# Mutating an antibody Fv against a DUF1904 protein

The surface covered by this antibody Fv was mostly helical, with a short stretch of loop, and it mixed lysines and glutamates with serines and hydrophobic side chains. It belonged to the target, a DUF1904 domain-containing protein from Fictibacillus arsenicus. All structures and binding outcomes described here were computed, and none was measured.

Target sequence: MPFIRFTGFNRETLEIFAPSLIEKIATIANIQKDTIKLELHKTEPLTQSPPSIEILIFPRDQQTFDSLSSLIYEILSKYGYTNVHIFFQLLSPLLYYKNGVSIDESIYFKKFNS

Starting design: VH: QVQLQQSDAELVKPGASVKISCKASGYTFTVFWMHWAKQKPEQGLEWIGYIDPLDDETKYNEKFKGKATLTADKSSSTAYMQLNSLTSEDSAVYFCKRFVKDHWGQGTTLTVSS VL: DIQMTQSPASLSVSVGETVTITCRASENVGEGLAWYQQKQGKSPQLLVYAASNLADGVPSRFSGSGSGTQYSLKINSLQSEDFGSYYCQHYLGGPHTFGGGTRLEIK

The two are predicted to dock like this:
């Protein structure tokens, strides 16, 4: 399910590392690769701002978020992005709808609490 | 907790090859790069290269191309460095490390002596 | 490749003094610079990453600064446990080149 939104990044550079990033995120988060949505957001910053990555994701334990952040930083530093801010926006499965139907909360908690 | 356990010290003759191991535990081995460094007595650190255990992609310091070969075994969570055509200049302590988060192996001393 | 020039090569100082170690890159490495401490017979340990961020558990008497091509590690009120070797390293792309090191010795 995660949406991963890049602000302040170069499209060509993102396209180079995206396949490796998707594979590693899928492994750490224990999800299928085709559920991961990478997006480039074009903005005009009004103040000096670092490149940033906003990750919309269902709840996970802290170790998963720490591993995701470390992984992303490792890849990004290779391509010159050494001052990147990463933050997570937690979504509720009960408030996430596909074709008008929400995700079943009991299935979600069983998958990530066992 | 993250641990990088390296193989024991080696005493070898000039012209031989050696394979140094680095067994990782406490994290997802396949998603993080493994780096290698060399330190001769009374000299500084030299970066040798890294391997991405996910797809076996490697990058080497030009100085070590042809000297070092980096491999990884996903099933045992172990990274390897093979050093070929050994000379006395290869006598050093060799470290494995993760780049993100500061985790180093304990070092493997290689002595090349006739 | 990016060359890292570290100075001084060695320094003899007393407990309580303030020390500054410098590192110059041959090219702009931005904030892609780290500092390590190494005690004799031990693996290096990270002090500073991204030029100025202290690693977990590092005392506040250590500070990193700089950007572009000029970087410094400062140690205020030197303690007896601070003696050893110090290395800078750039990590912007590759190779991840180390500086030549600074040996910090008790006077």
């Amino acid at each position: 399910m995660p949406f991963i939104r890049f602000t302040g990044f170069n499209r060509e550079t993102l396209e180079i590392f995206a396949p490796s990033l998707i594979e590693k995120i899928a492994t750490i988060a224990n999800i299928q690769k085709d559920t991961i949505k990478l997006e480039l957001h074009k903005t005009e910053p009004l103040t000096q701002s670092p490149p940033s990555i906003e990750i919309l994701i269902f709840p996970r334990d802290q170790q998963t978020f720490d591993s995701l952040s470390s992984l992303i930083y490792e890849i990004l530093s290779k391509y010159g992005y050494t001052n990147v801010h990463i933050f997570f926006q937690l979504l509720s499965p009960l408030l996430y709808y596909k074709n008008g139907v929400s995700i079943d909360e009991s299935i979600y908690f069983k998958k990530f609490n066992s | 907790q993250v641990q990088l356990q390296q193989s024991d010290a080696e005493l070898v003759k000039p012209g031989a090859s050696v394979k140094i191991s680095c067994k990782a535990s406490g994290y997802t081995f396949t998603v993080f790069w493994m780096h290698w460094a060399k330190q001769k007595p009374e000299q500084g650190l030299e970066w040798i290269g890294y391997i991405d255990p996910l797809d076996d992609e490697t990058k080497y310091n030009e100085k070590f191309k042809g000297k070092a070969t980096l491999t990884a075994d996903k099933s045992s969570s172990t990274a390897y460095m093979q050093l070929n055509s050994l000379t006395s200049e290869d006598s050093a302590v060799y470290f494995c490390k993760r780049f993100v988060k500061d985790h180093w192996g304990q070092g493997t001393t290689l002595t090349v002596s006739s | 490749d990016i060359q890292m020039t570290q100075s001084p090569a060695s320094l003899s100082v007393s407990v309580g003094e303030t020390v500054t170690i410098t590192c110059r890159a041959s090219e702009n490495v931005g904030e892609g610079l780290a500092w390590y401490q190494q005690k004799q017979g031990k693996s290096p340990q990270l002090l500073v990453y991204a030029a100025s961020n202290l690693a977990d558990g590092v005392p506040s008497r250590f500070s990193g600064s700089g950007s572009g091509t000029q970087y410094s590690l400062k140690i205020n009120s030197l303690q007896s446990e601070d003696f050893g070797s110090y290395y800078c390293q750039h990590y912007l792309g590759g190779p991840h080149t180390f500086g030549g090191g600074t040996r910090l010795e008790i006077k």

The prefixes H: and L: mark the binder's heavy and light chains, and target residues have no prefix. Numbering runs sequentially along each chain and follows no antibody scheme.

In the starting model, CDR-H1 lay against the helices, CDR-H2 formed salt bridges with K24 and K78, and CDR-L3 reached the loop at G80 and T82. Each mutant was made from the best design so far, called the working design, and compared with it.

## H:W33->Y and H:V100->A

H:W33 in CDR-H1 rested against E74 and K78, with a backbone hydrogen bond to E74, while H:V100 in CDR-H3 touched S70 and E74. In the double mutant, the predicted interaction with the target was weakened. No reliable binding geometry emerged. Shrinking both side chains may have cost packing, but neither mutation could be blamed individually.

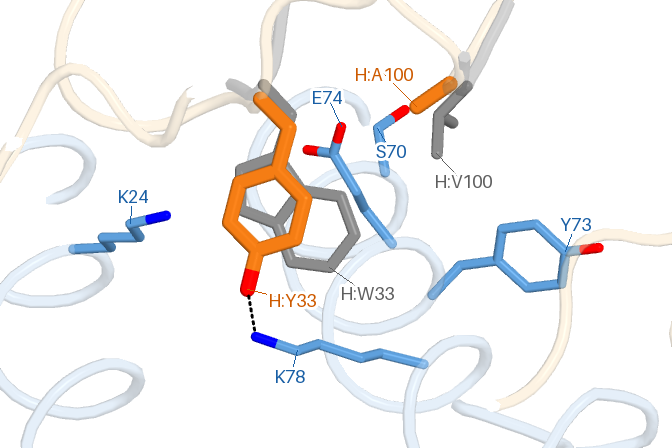
H:W33->Y and H:V100->A near S70, E74 and K78, with old side chains gray, new ones orange and target residues blue. The close-ups each come from a single predicted structure, whose polar contacts are dashed; a bond that most other predictions lack is treated as absent in the text.

## H:F32->L and H:Y50->A

H:F32 in CDR-H1 lay against S67, S70 and L71, and H:Y50 in CDR-H2 hydrogen-bonded to K78. For binding the target, these mutations were predicted to make the binder inferior to the working design. The mutant could not be placed with confidence, and losing either the ring packing or the hydrogen bond might have been responsible.

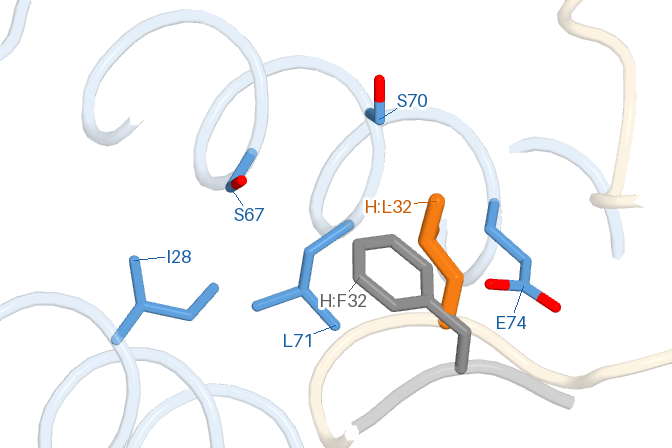
H:F32->L beside S67, S70 and L71.

## L:G93->S

L:G93 in CDR-L3 only grazed S77 and K78. With serine there, the binder was expected to bind the target less readily. Its contacts were uncertain, but the loop may have needed glycine's small size or backbone freedom to approach the helix.

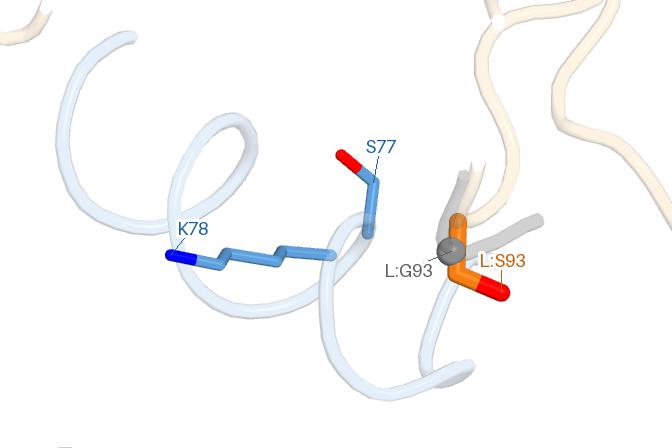
L:G93->S beside S77 and K78.

## H:L54->P

H:L54 in CDR-H2 leaned on E23 and K24. What proline produced was weaker predicted binding, with no dependable model of the complex. Proline has little reach and constrains the backbone, so it may have lost packing or distorted the loop.

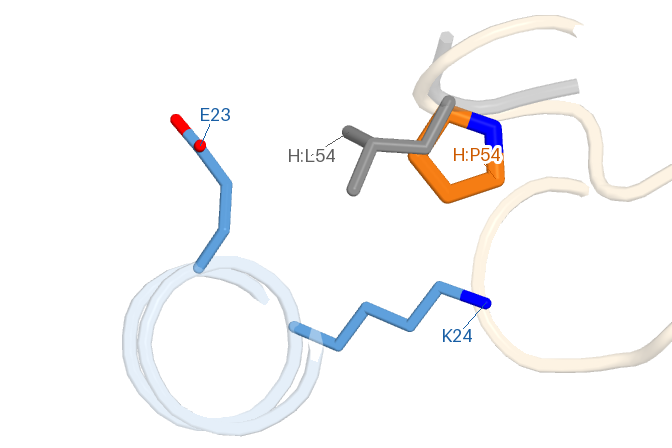
H:L54->P near E23 and K24, with the mutant laid onto the earlier design's pose.

## H:V31->E

H:V31 in CDR-H1 nestled among K24, T27 and I28 and made a backbone hydrogen bond to K24. In the glutamate mutant, the computed interaction was weakened, and the binder's placement was unresolved. A long, charged side chain probably suited this partly hydrophobic patch less well than compact valine.

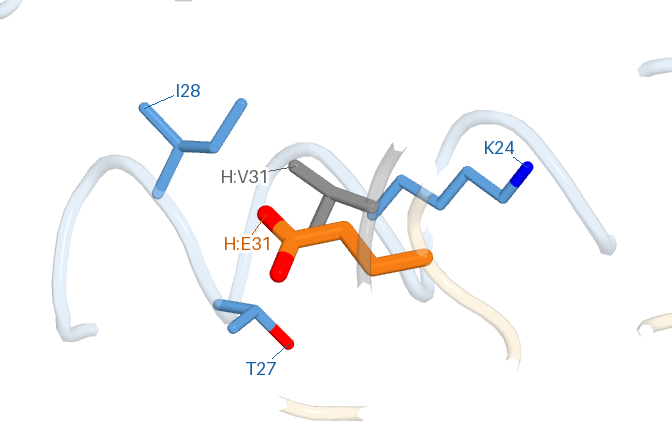
H:V31->E beside K24, T27 and I28.

## L:Y91->N

L:Y91 in CDR-L3 hydrogen-bonded to Y73 and lay against S77 and T82. Asparagine made the binder superior to the working design in predicted binding, and the mutation was carried forward.

L:N91 merely brushed E74, but the binder shifted on the target. H:T30 gained a backbone hydrogen bond to K24, and H:F32 exchanged S70 and L71 for I28. H:W33 reached K24 while losing its backbone hydrogen bond to E74. Asparagine's own contacts did not explain the gain; removing the bulky ring may have let the heavy chain settle differently.

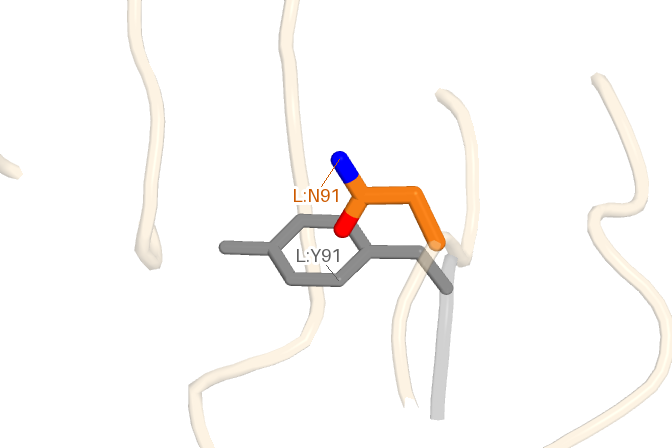
L:Y91->N, with the old binder laid onto the new pose and no target residue close enough to draw.

## H:V31->D and H:V100->P

H:V31 still touched K24, T27 and I28, while H:V100 now met S67, S70 and L71. Carrying both mutations, the binder was predicted to bind far less readily, and no trustworthy arrangement was found. Aspartate may have repeated glutamate's mismatch at H:31, and proline may have bent CDR-H3, but their effects could not be separated.

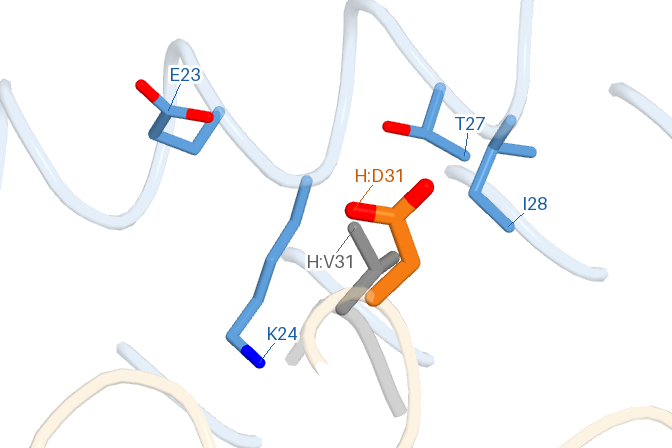
H:V31->D near K24, T27 and I28, with the mutant laid onto the earlier design's pose.

## H:D52->G

H:D52 in CDR-H2 formed a salt bridge with K24. Glycine produced much weaker computed binding and left the geometry uncertain. Losing the carboxylate that paired with the lysine was the likeliest cause, perhaps compounded by a more flexible loop.

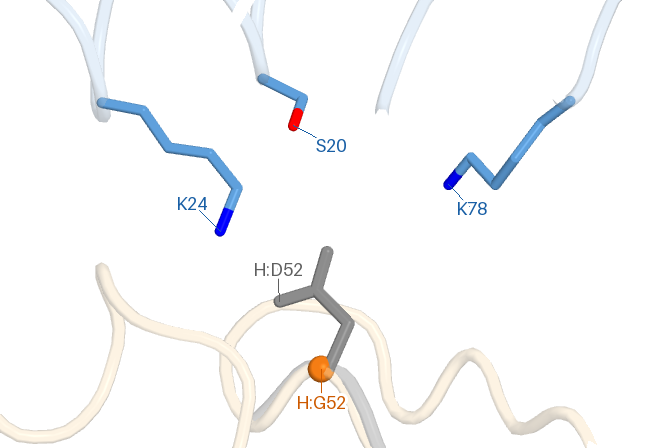
H:D52->G near S20, K24 and K78, with the mutant laid onto the earlier design's pose.

## H:W33->Y

In the working design, H:W33 contacted K24, L71, E74 and I75. In the tyrosine mutant, the modelled interaction was strengthened, and this became the working design.

H:Y33 lay against E74 and K78 and restored the backbone hydrogen bond to E74. The binder shifted again, moving H:F32 off I28 and onto S67, S70 and L71. H:T30 lost its bond to K24, and H:L54 lost contact with S20. The smaller ring plausibly seated CDR-H1 better. The same mutation had fared worse alongside H:V100->A, so either that alanine was costly or tyrosine's benefit depended on L:N91.

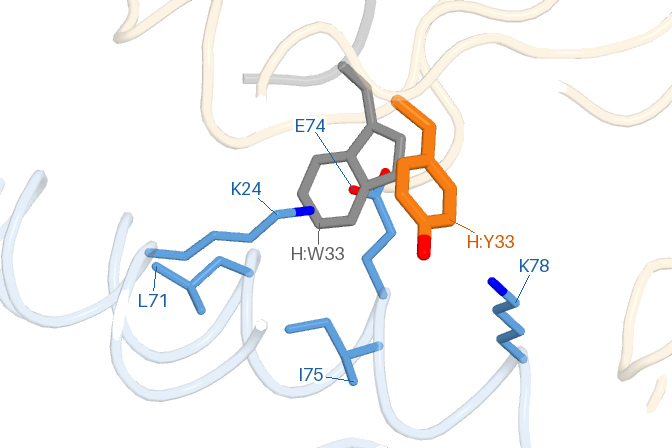
H:W33->Y among K24, L71, E74, I75 and K78.

## H:L54->D

H:L54 still rested on E23 and K24. In predicted binding, aspartate made the binder far inferior to the working design. No clear placement emerged, but a short acid probably packed poorly along these side chains and may have been repelled by E23.

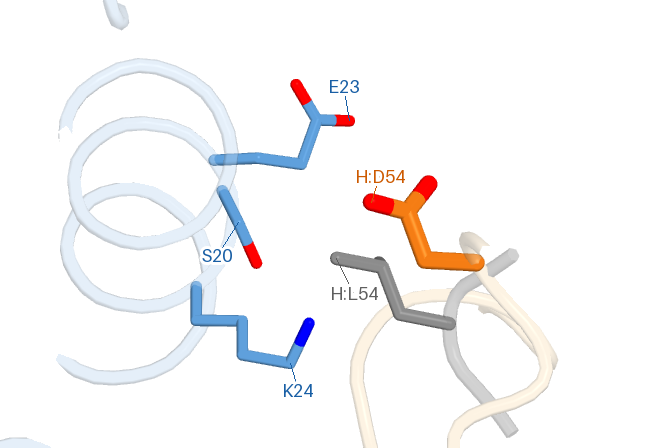
H:L54->D beside S20, E23 and K24.

## H:D52->Y

H:D52 had kept its salt bridge to K24 through both shifts. Given tyrosine instead, the binder was expected to bind far less readily, and its contacts could not be assigned. Since both tiny glycine and bulky tyrosine fared badly, the missing negative charge was the simplest shared explanation.

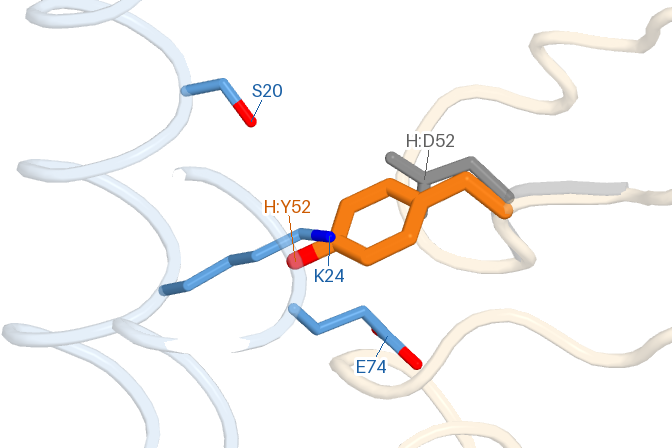
H:D52->Y near S20, K24 and E74, with the mutant laid onto the earlier design's pose.

## H:F32->Y

H:F32 sat against S67, S70 and L71. Adding tyrosine's hydroxyl produced much weaker predicted binding, without a convincing bound structure. The site may have lacked room for the hydroxyl, or a partner to hydrogen-bond with it once buried.

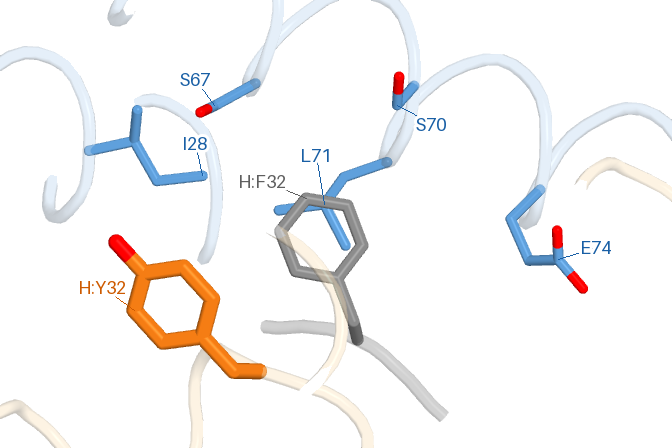
H:F32->Y among I28, S67, S70 and L71.

## H:L54->M and L:L92->Y

H:L54 touched E23 and K24, while L:L92 in CDR-L3 touched S77 and G80. In this double mutant, the predicted interaction was greatly strengthened, and both mutations joined the working design.

H:M54 kept leucine's partners, L:Y92 lay against G80 and T82, and H:V100 lost a contact with Y73. Flexible methionine may have fitted the carbon stems of E23 and K24 better, and the flat ring may have covered the target's loop more fully. Neither was tested alone, so the gain belonged to the pair.

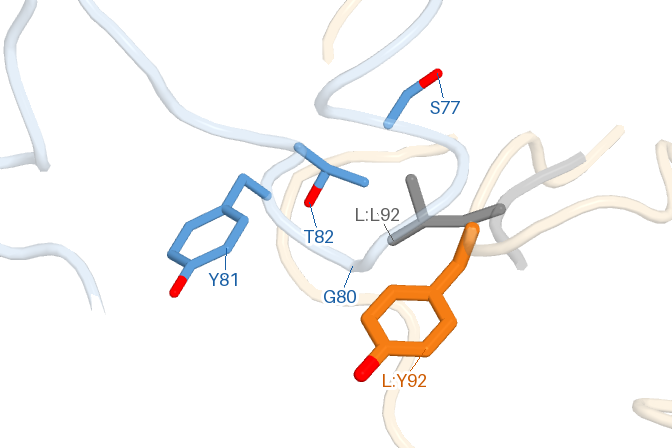
L:L92->Y beside S77, G80, Y81 and T82.

## H:D56->G

H:D56 in CDR-H2 had no persistent contact with the target. Glycine left predicted binding roughly on par with the working design and was not adopted. It found no lasting partner either, which suggested that this position, unlike nearby H:D52, contributed little to the interface.

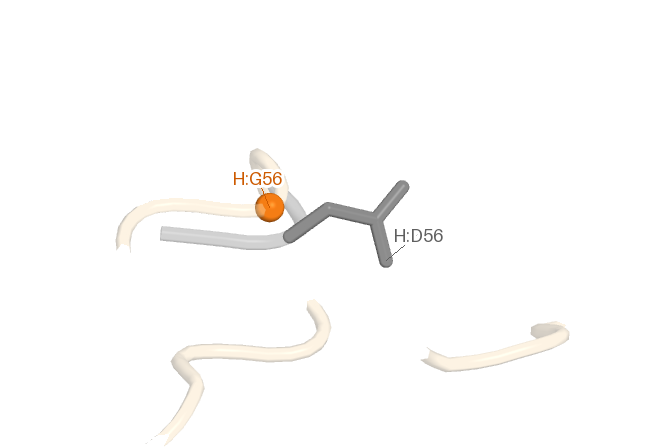
H:D56->G, with no target residue close enough to draw.

## H:Y50->K

By this stage H:Y50 only skimmed K78. With lysine in its place, the binder was computed to bind far less readily, and its position was poorly defined. Repulsion from K78 was a plausible cause, as was the loss of a ring that may have supported neighbouring binder residues.

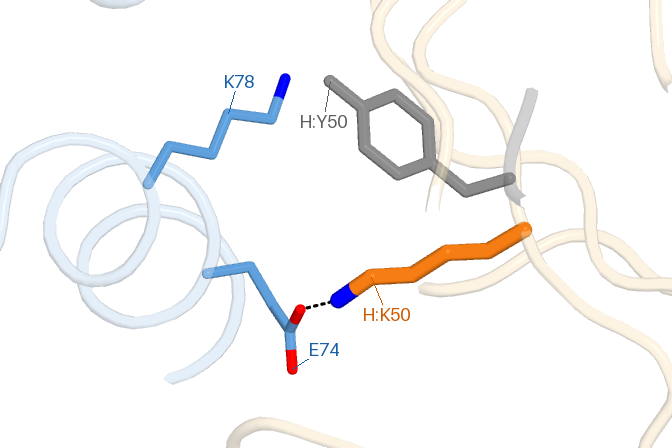
H:Y50->K near E74 and K78.

## H:F32->L

H:F32 still covered S67, S70 and L71, and this time leucine came without a second mutation. It produced much weaker modelled binding and no credible bound arrangement. Together with the tyrosine result, this suggested that the site preferred a side chain both aromatic and nonpolar.

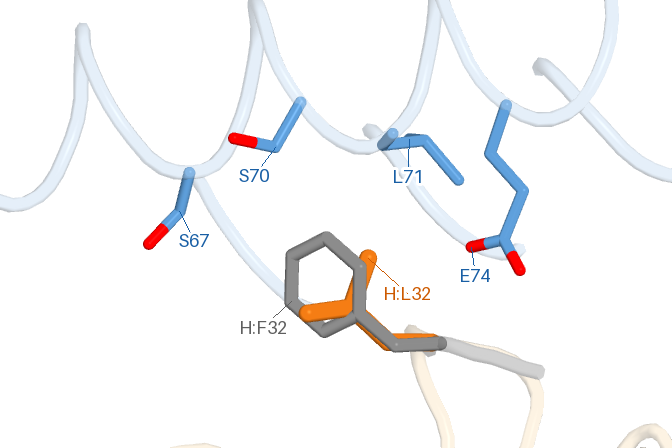
H:F32->L beside S67, S70, L71 and E74.

## The resulting design and the target's preferences

The best design overall carried H:W33->Y, H:L54->M, L:Y91->N and L:L92->Y. It was predicted to bind far better than the starting design, and its interface was modelled with confidence.

Final design: VH: QVQLQQSDAELVKPGASVKISCKASGYTFTVFYMHWAKQKPEQGLEWIGYIDPMDDETKYNEKFKGKATLTADKSSSTAYMQLNSLTSEDSAVYFCKRFVKDHWGQGTTLTVSS VL: DIQMTQSPASLSVSVGETVTITCRASENVGEGLAWYQQKQGKSPQLLVYAASNLADGVPSRFSGSGSGTQYSLKINSLQSEDFGSYYCQHNYGGPHTFGGGTRLEIK

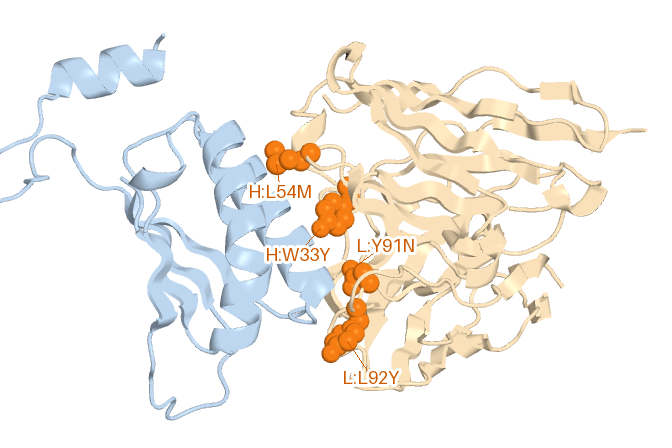
The whole final complex, with the target pale blue, the binder pale orange and side chains that differ from the start as orange spheres.

On the helices, the predictions favored a closely fitted CDR-H1, with compact H:V31 against K24, T27 and I28, nonpolar aromatic H:F32 against S67, S70 and L71, and H:Y33 against E74 and K78. In CDR-H2 they favored an acid at H:52 to pair with K24 and a leucine or methionine at H:54. The final model also had H:E57 salt-bridged to K78, H:F99 against Y73 and E74, and H:V100 against S70 and E74, though none of these was tested alone.

In CDR-L3, the predictions favored asparagine over tyrosine at L:91, tyrosine at L:92 when paired with H:M54, and glycine at L:93, whose backbone hydrogen-bonded to that of S77. They argued against acids at H:31 or H:54, proline at H:54, lysine at H:50, removal of the H:D52 charge, and even conservative replacements of H:F32.